The target is a transcriptional antiterminator from Gammaproteobacteria.

Target sequence: MTNNYQPIDCSAHDILLEVATFQRTVEIVFRDEAGQIQAFHDRIRDVFTRAGEEFLLLGRGQLIRLDHLILVDGKPVTQGGKVSA

Starting nanobody (VHH) binder, numbered sequentially along the chain: EVQLVESGGGLVQPGGSLTLSCAASGFTFSSFPSAWYRQAPGKKRELVAGITYSGRTDYMDSVKGRFTISRDNAKNSVYLQMNSLRAEDTAVYYCAEYAFDPIGGGGDWRLKSLWGQGTLVTVSS

Computed backbone of the complex, before any changes:
Amino acid sequence: MTNNYQPIDCSAHDILLEVATFQRTVEIVFRDEAGQIQAFHDRIRDVFTRAGEEFLLLGRGQLIRLDHLILVDGKPVTQGGKVSA
Amino acid sequence: EVQLVESGGGLVQPGGSLTLSCAASGFTFSSFPSAWYRQAPGKKRELVAGITYSGRTDYMDSVKGRFTISRDNAKNSVYLQMNSLRAEDTAVYYCAEYAFDPIGGGGDWRLKSLWGQGTLVTVSS
């Protein structure tokens, strides 16, 4: 998706873990598999790795690779090698 | 094997106080968020209070100013101080945390939420 998978920053992991643990419904903005920007209000059902890549499972069943996240709860998700500001 | 054990529940009069404790065993690292939930009979389980690794706290509206969540990483423990208790606080209280759960032999993992068995808090005259 972008190039190779790049892990998100530790501060971004903290945001995801908080939302998951507190079962909050928040805005999640991400780039889908077709490259389109999507925004859902949902909870985080699961976070896991598979073959060195990290994934987010939304309450609705949507699976998102973590390097495709843009915003969670209004906070940017940053990645090594990708800086927008 | 990781286990969470709640304690500190009991019968208390309205306006009273209780401290709930949640002890984690089977691991020595508590870098994950922790939370207290409660479930009253016939109701869905609801978040009461949470605390992040960095120490940031969050509370449901009806307990703000009355309940305080804290953690002691040296003791692998999380606490809920409950003051000014009301009849509507009557519930089974559960603590929840995460742990790594291996998925196969390739170094893969998932975060797995862990729940204690619950401790009953009854607020009654």

All structures and binding effects described here are computed, and experiments might show something different.

## Step 1: L111->K

The mutation L111->K, in the binder's CDR3, is predicted to weaken binding greatly. In the baseline, the starting design, L111 rests against target V47 and shares a backbone hydrogen bond with it. The variant cannot be placed reliably on the target. Lysine could make the same backbone bond, so the likely problem is its charge beside a nonpolar surface. L111 stays.

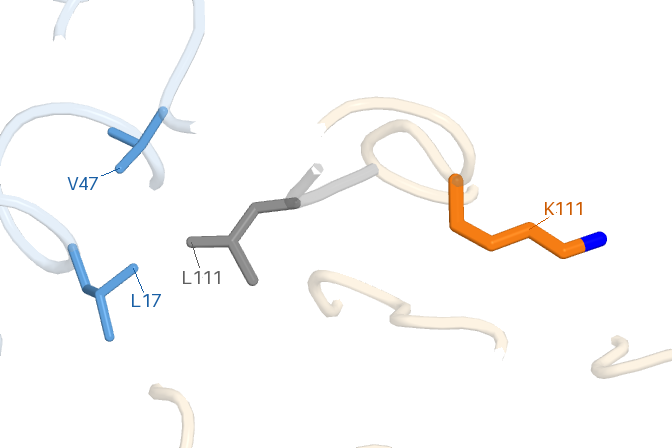
Binder L111->K overlaid on the baseline pose, with the old side chain in gray, the new one in orange, and target L17 and V47 in blue. In every panel, a dashed line is a polar contact in that particular model; the discussion ignores those that don't recur across predictions.

## Step 2: R110->A

For R110->A in CDR3, the predicted effect is negative. Binder R110 forms a salt bridge with target D46 and lies against target F48. Alanine has neither the charge nor the reach for these roles, which may be why no dependable binding mode emerges. The baseline is unchanged.

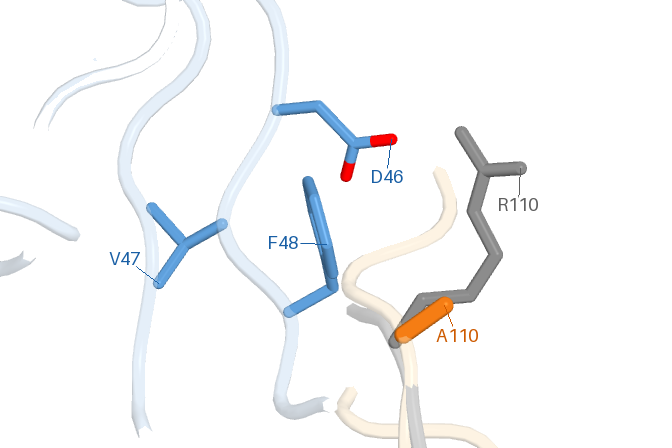
Binder R110->A with target D46, V47 and F48.

## Step 3: G50->V

G50->V, in CDR2, is strongly disfavored by the calculation and is dropped. Binder G50 only grazes target F22, a ring also contacted by binder A35, L47 and T52. The valine variant has no well-defined placement. Glycine probably leaves room for the ring, and a side chain here would intrude on that space.

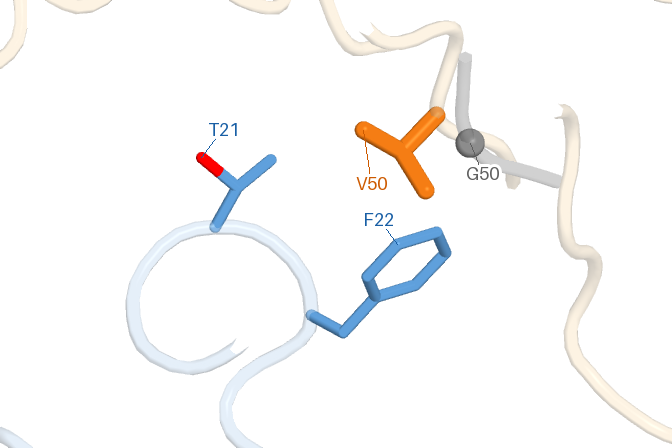
Binder G50->V with target T21 and F22.

## Step 4: A99->L

The CDR3 mutation A99->L is predicted to strengthen binding and enters the baseline. Binder A99 has no consistent contact with the target, whereas leucine just reaches target L17. The longer nonpolar side chain may add some hydrophobic cover or support the loop, but so light a contact does not fully explain the gain.

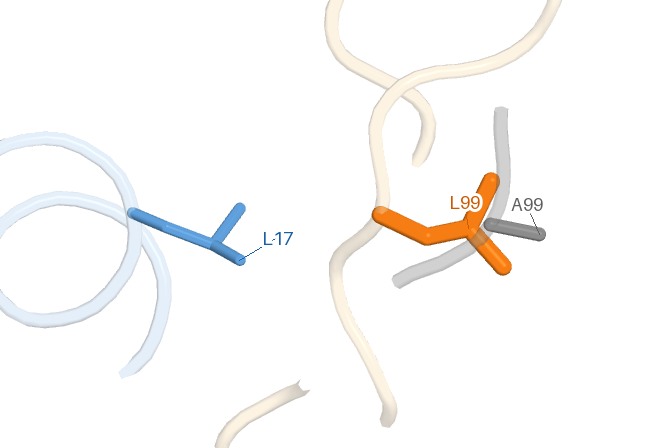
Binder A99->L near target L17, with the previous binder overlaid on the new pose.

## Step 5: P33->Q

The calculation disfavors P33->Q, in CDR1. Binder P33 sits against L17, T21 and F22 on a target helix, and with glutamine the arrangement of the complex becomes uncertain. A compact, rigid ring plausibly suits this largely nonpolar patch better than a flexible polar chain. Proline is kept.

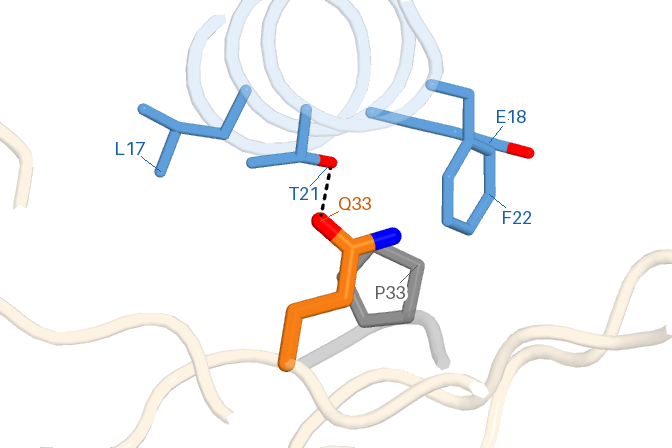
Binder P33->Q with target L17, E18, T21 and F22.

## Step 6: W109->V

W109->V, in CDR3, has a large negative predicted effect and is not retained. Binder W109 spans target H13, V47, F48, T49 and E54, while its backbone hydrogen bonds to T49. The variant yields no trustworthy complex. Valine is presumably too small to replace an indole that reaches both the helix and the strands of the target.

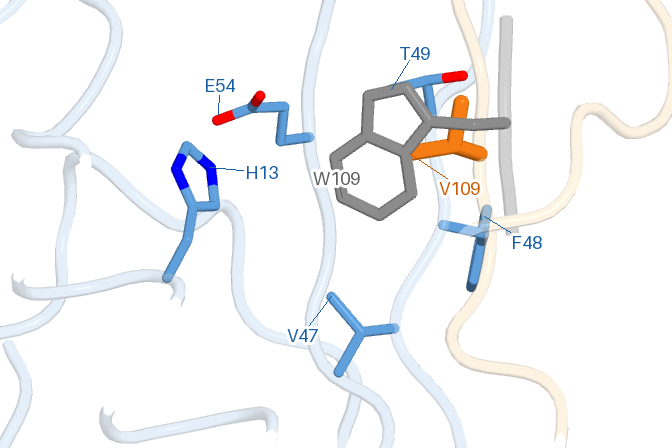
Binder W109->V overlaid on the baseline pose, with target H13, V47, F48, T49 and E54.

## Step 7: R110->V

With R110->V in CDR3, binding is predicted to weaken sharply. The baseline arginine contacts target D46 and F48 and pairs with the charge of D46. Valine offers some nonpolar surface but cannot form a salt bridge, a likely reason that the variant finds no clear position on the target. R110 remains.

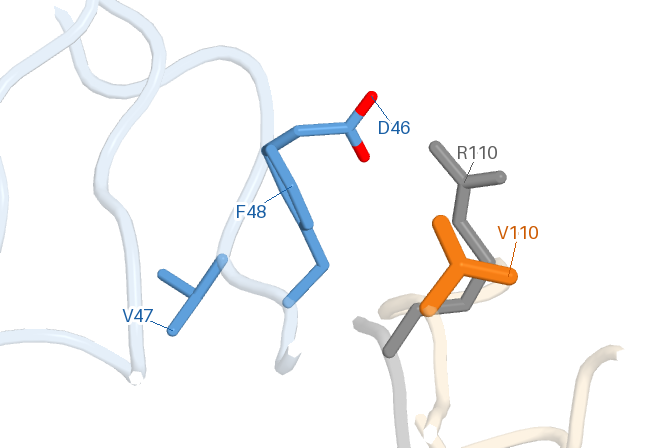
Binder R110->V with target D46, V47 and F48.

## Step 8: F32->W

The predicted effect of F32->W, in CDR1, is negative, so the baseline stands. Binder F32 leans on target L17, but the variant's placement is too uncertain to assign new contacts. Tryptophan preserves aromatic character, which suggests that its broader rigid ring system is hard to accommodate here.

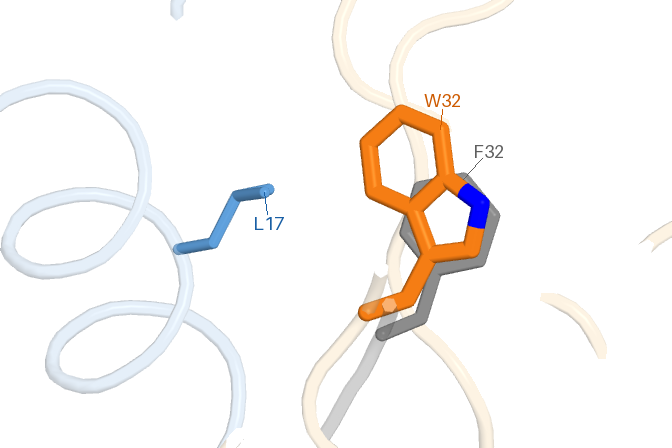
Binder F32->W with target L17.

## Step 9: R110->N

The calculation strongly disfavors the CDR3 mutation R110->N, which is set aside. No reliable complex is obtained. Asparagine can donate hydrogen bonds, but it is short and neutral, so polarity alone seems unable to replace arginine's salt bridge to target D46 and its contact with target F48.

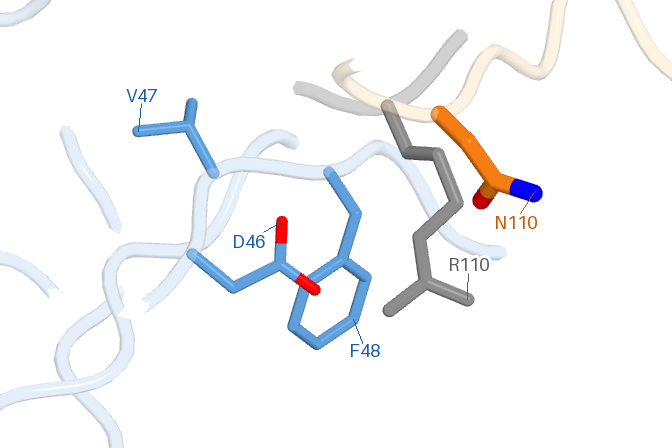
Binder R110->N with target D46, V47 and F48.

## Step 10: R110->L

R110->L, at the same CDR3 position, is predicted to weaken binding greatly. Leucine could in principle cover target F48, but it offers no charge to target D46, and the binding mode is unresolved. All four replacements remove the positive charge, pointing to a role for the salt bridge, although the contacts do not explain why alanine costs least. Arginine is kept.

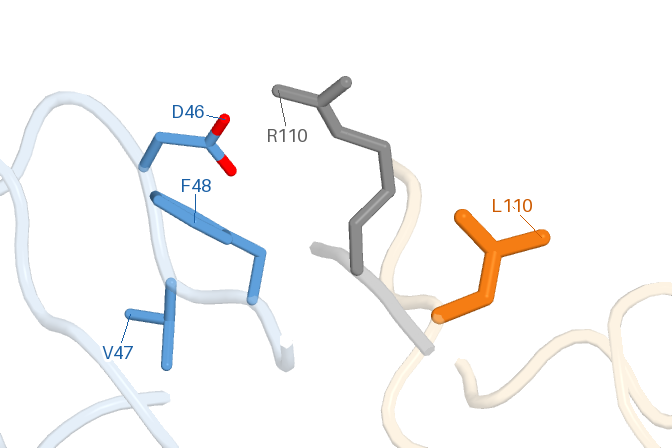
Binder R110->L overlaid on the baseline pose, with target D46, V47 and F48.

## Step 11: G50->E

For G50->E in CDR2, the predicted effect is strongly negative. Glycine's faint contact with target F22 gives way to a complex that cannot be modelled with confidence. Glutamate may be repelled by target E18, but neutral valine also fares badly, so crowding is the simpler inference. Binder G50 stays.

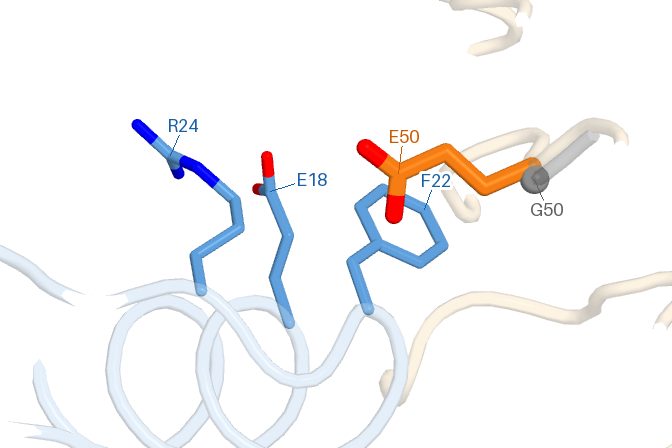
Binder G50->E overlaid on the baseline pose, with target E18, F22 and R24.

## Step 12: Y98->L

Y98->L, in CDR3, is disfavored by the calculation and is not adopted. Leucine preserves tyrosine's contacts with target A20 and T21 but lacks its hydrogen bond to target Q23. Binder F100 also loses contact with target V47, so the cost may combine a missing polar interaction with a shift in the loop.

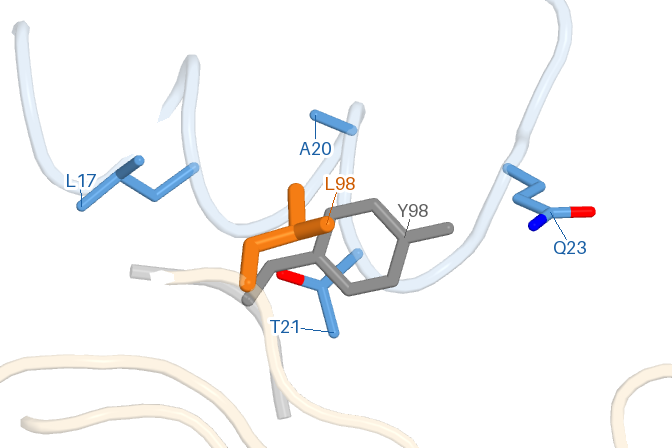
Binder Y98->L with target L17, A20, T21 and Q23.

## Step 13: Y53->K

The CDR2 mutation Y53->K has a positive predicted effect. Binder Y53 makes no lasting target contact, whereas lysine forms a salt bridge with target D14. Binder P33 also gains contact with target E18, and binder L111 with target A20. The new charge pair probably helps seat the binder along the helix. K53 joins L99 in the baseline.

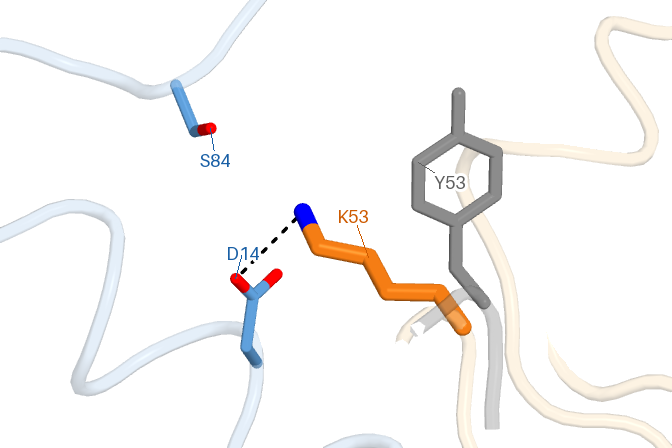
Binder Y53->K with target D14 and S84.

## Step 14: P33->I

P33->I, in CDR1, is predicted to weaken binding substantially. Isoleucine retains target E18, T21 and F22 but loses L17. Binder Y37, in the framework, loses its hydrogen bond to the target T21 backbone and its contact with target Q23, and binder T52 separates from target F22.

Binder D108 gains contact with target R50 and hydrogen bonds to the backbones of target A51 and G52, but these do not compensate. The pattern suggests that replacing the compact proline shifts the binder away from the helix. P33 is retained.

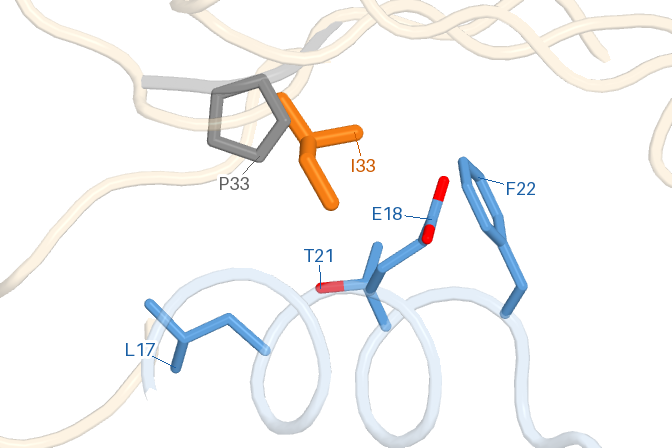
Binder P33->I with target L17, E18, T21 and F22, with the previous binder overlaid on the new pose.

## Step 15: Y98->L

On the baseline that now carries K53, the predicted effect of Y98->L is roughly neutral. Leucine again contacts target A20 and T21 without bonding to Q23. Elsewhere in CDR3, F100 loses target H13 and V47, and L111 loses target A20. The contacts do not explain why the mutation is tolerated better than in step 12. With no gain, Y98 stays.

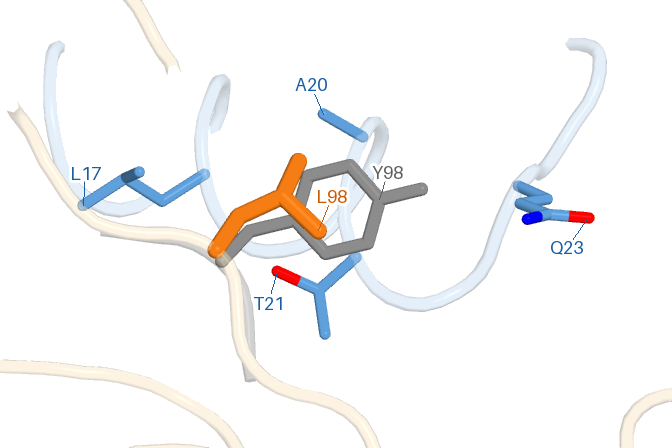
Binder Y98->L with target L17, A20, T21 and Q23.

## Step 16: F32->R

The calculation favors F32->R, in CDR1, and it is carried forward with K53 and L99. Phenylalanine lies against target L17, while arginine only brushes it and makes no new salt bridge, so direct contacts do not account for the gain. A flexible, positive side chain may suit a position near a target helix bearing the acidic D14 and E18.

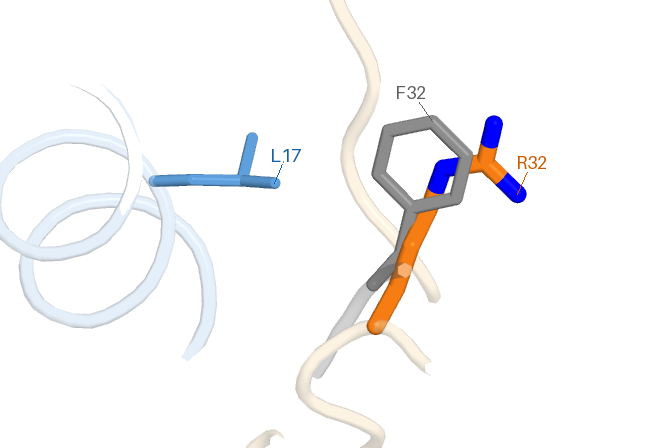
Binder F32->R with target L17.

## Step 17: W109->V

Applied to the current baseline, W109->V in CDR3 is strongly disfavored by the calculation. Valine keeps the backbone-to-backbone hydrogen bond with target T49 but none of tryptophan's packing against target H13, V47, F48, T49 and E54. Binder D108 also loses its hydrogen bond to target T49, and binder L111 its contact with target A20. Backbone pairing appears insufficient without the large ring, and W109 remains.

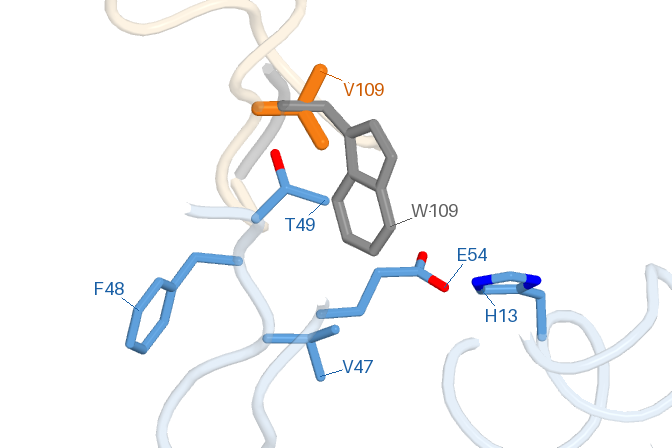
Binder W109->V with target H13, V47, F48, T49 and E54.

## Step 18: L111->E

L111->E, in CDR3, has a large negative predicted effect and is discarded. Binder L111 contacts target A20, D46 and V47 and pairs with the V47 backbone, whereas the variant has no convincing docked position. Glutamate would bring a negative charge close to target D46. Since lysine is also strongly disfavored, the main requirement appears to be a nonpolar side chain.

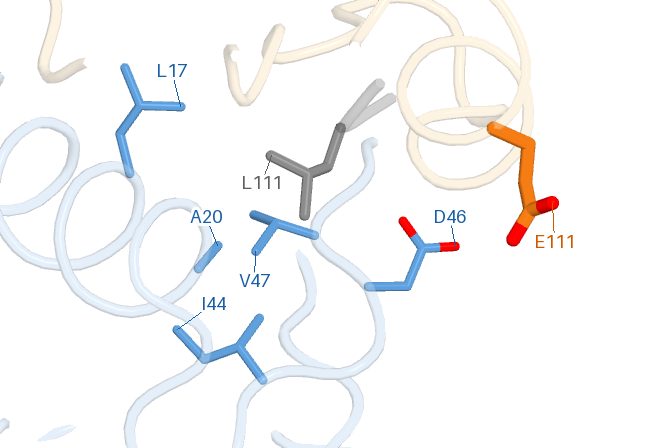
Binder L111->E overlaid on the baseline pose, with target L17, A20, I44, D46 and V47.

## Resulting design and target preferences

The best design of the series carries F32->R, Y53->K and A99->L. The calculation strongly favors it over the start and models its interface with confidence.

Final sequence: EVQLVESGGGLVQPGGSLTLSCAASGFTFSSRPSAWYRQAPGKKRELVAGITKSGRTDYMDSVKGRFTISRDNAKNSVYLQMNSLRAEDTAVYYCAEYLFDPIGGGGDWRLKSLWGQGTLVTVSS

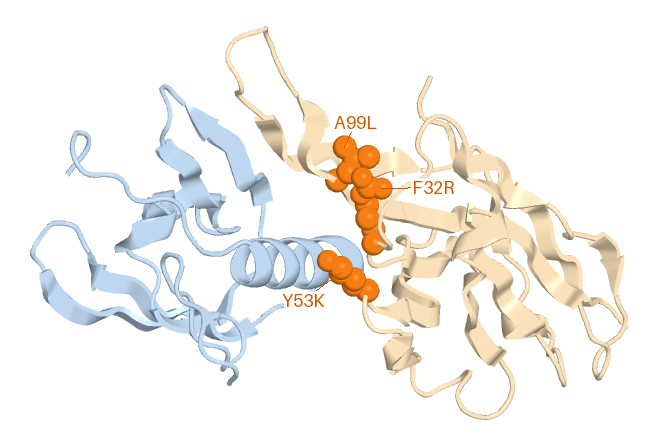
The whole final complex, with the target in pale blue, the binder in pale orange and the side chains that differ from the start as orange spheres.

Along the target strand from D46 to T49, the predictions favor a CDR3 that combines backbone pairing with three kinds of side chain: a large aromatic at binder position 109, a long cation at 110 facing target D46, and a nonpolar residue at 111 against target V47. On the target helix, they favor a compact proline at binder position 33 and glycine at 50, which appear to let target F22 settle against binder A35, L47 and T52 while binder Y37 bonds to the target T21 backbone.

Around this core, the calculation prefers lysine at binder position 53, paired with target D14, along with arginine at 32 and leucine at 99, whose benefits are less clearly explained. Tyrosine at 98 is the safer choice, though its advantage over leucine depends on the background. The binder changes to avoid are shrinking W109, removing the charge of R110, placing either charge at 111, adding bulk at 33 or 50, and enlarging the aromatic ring at 32.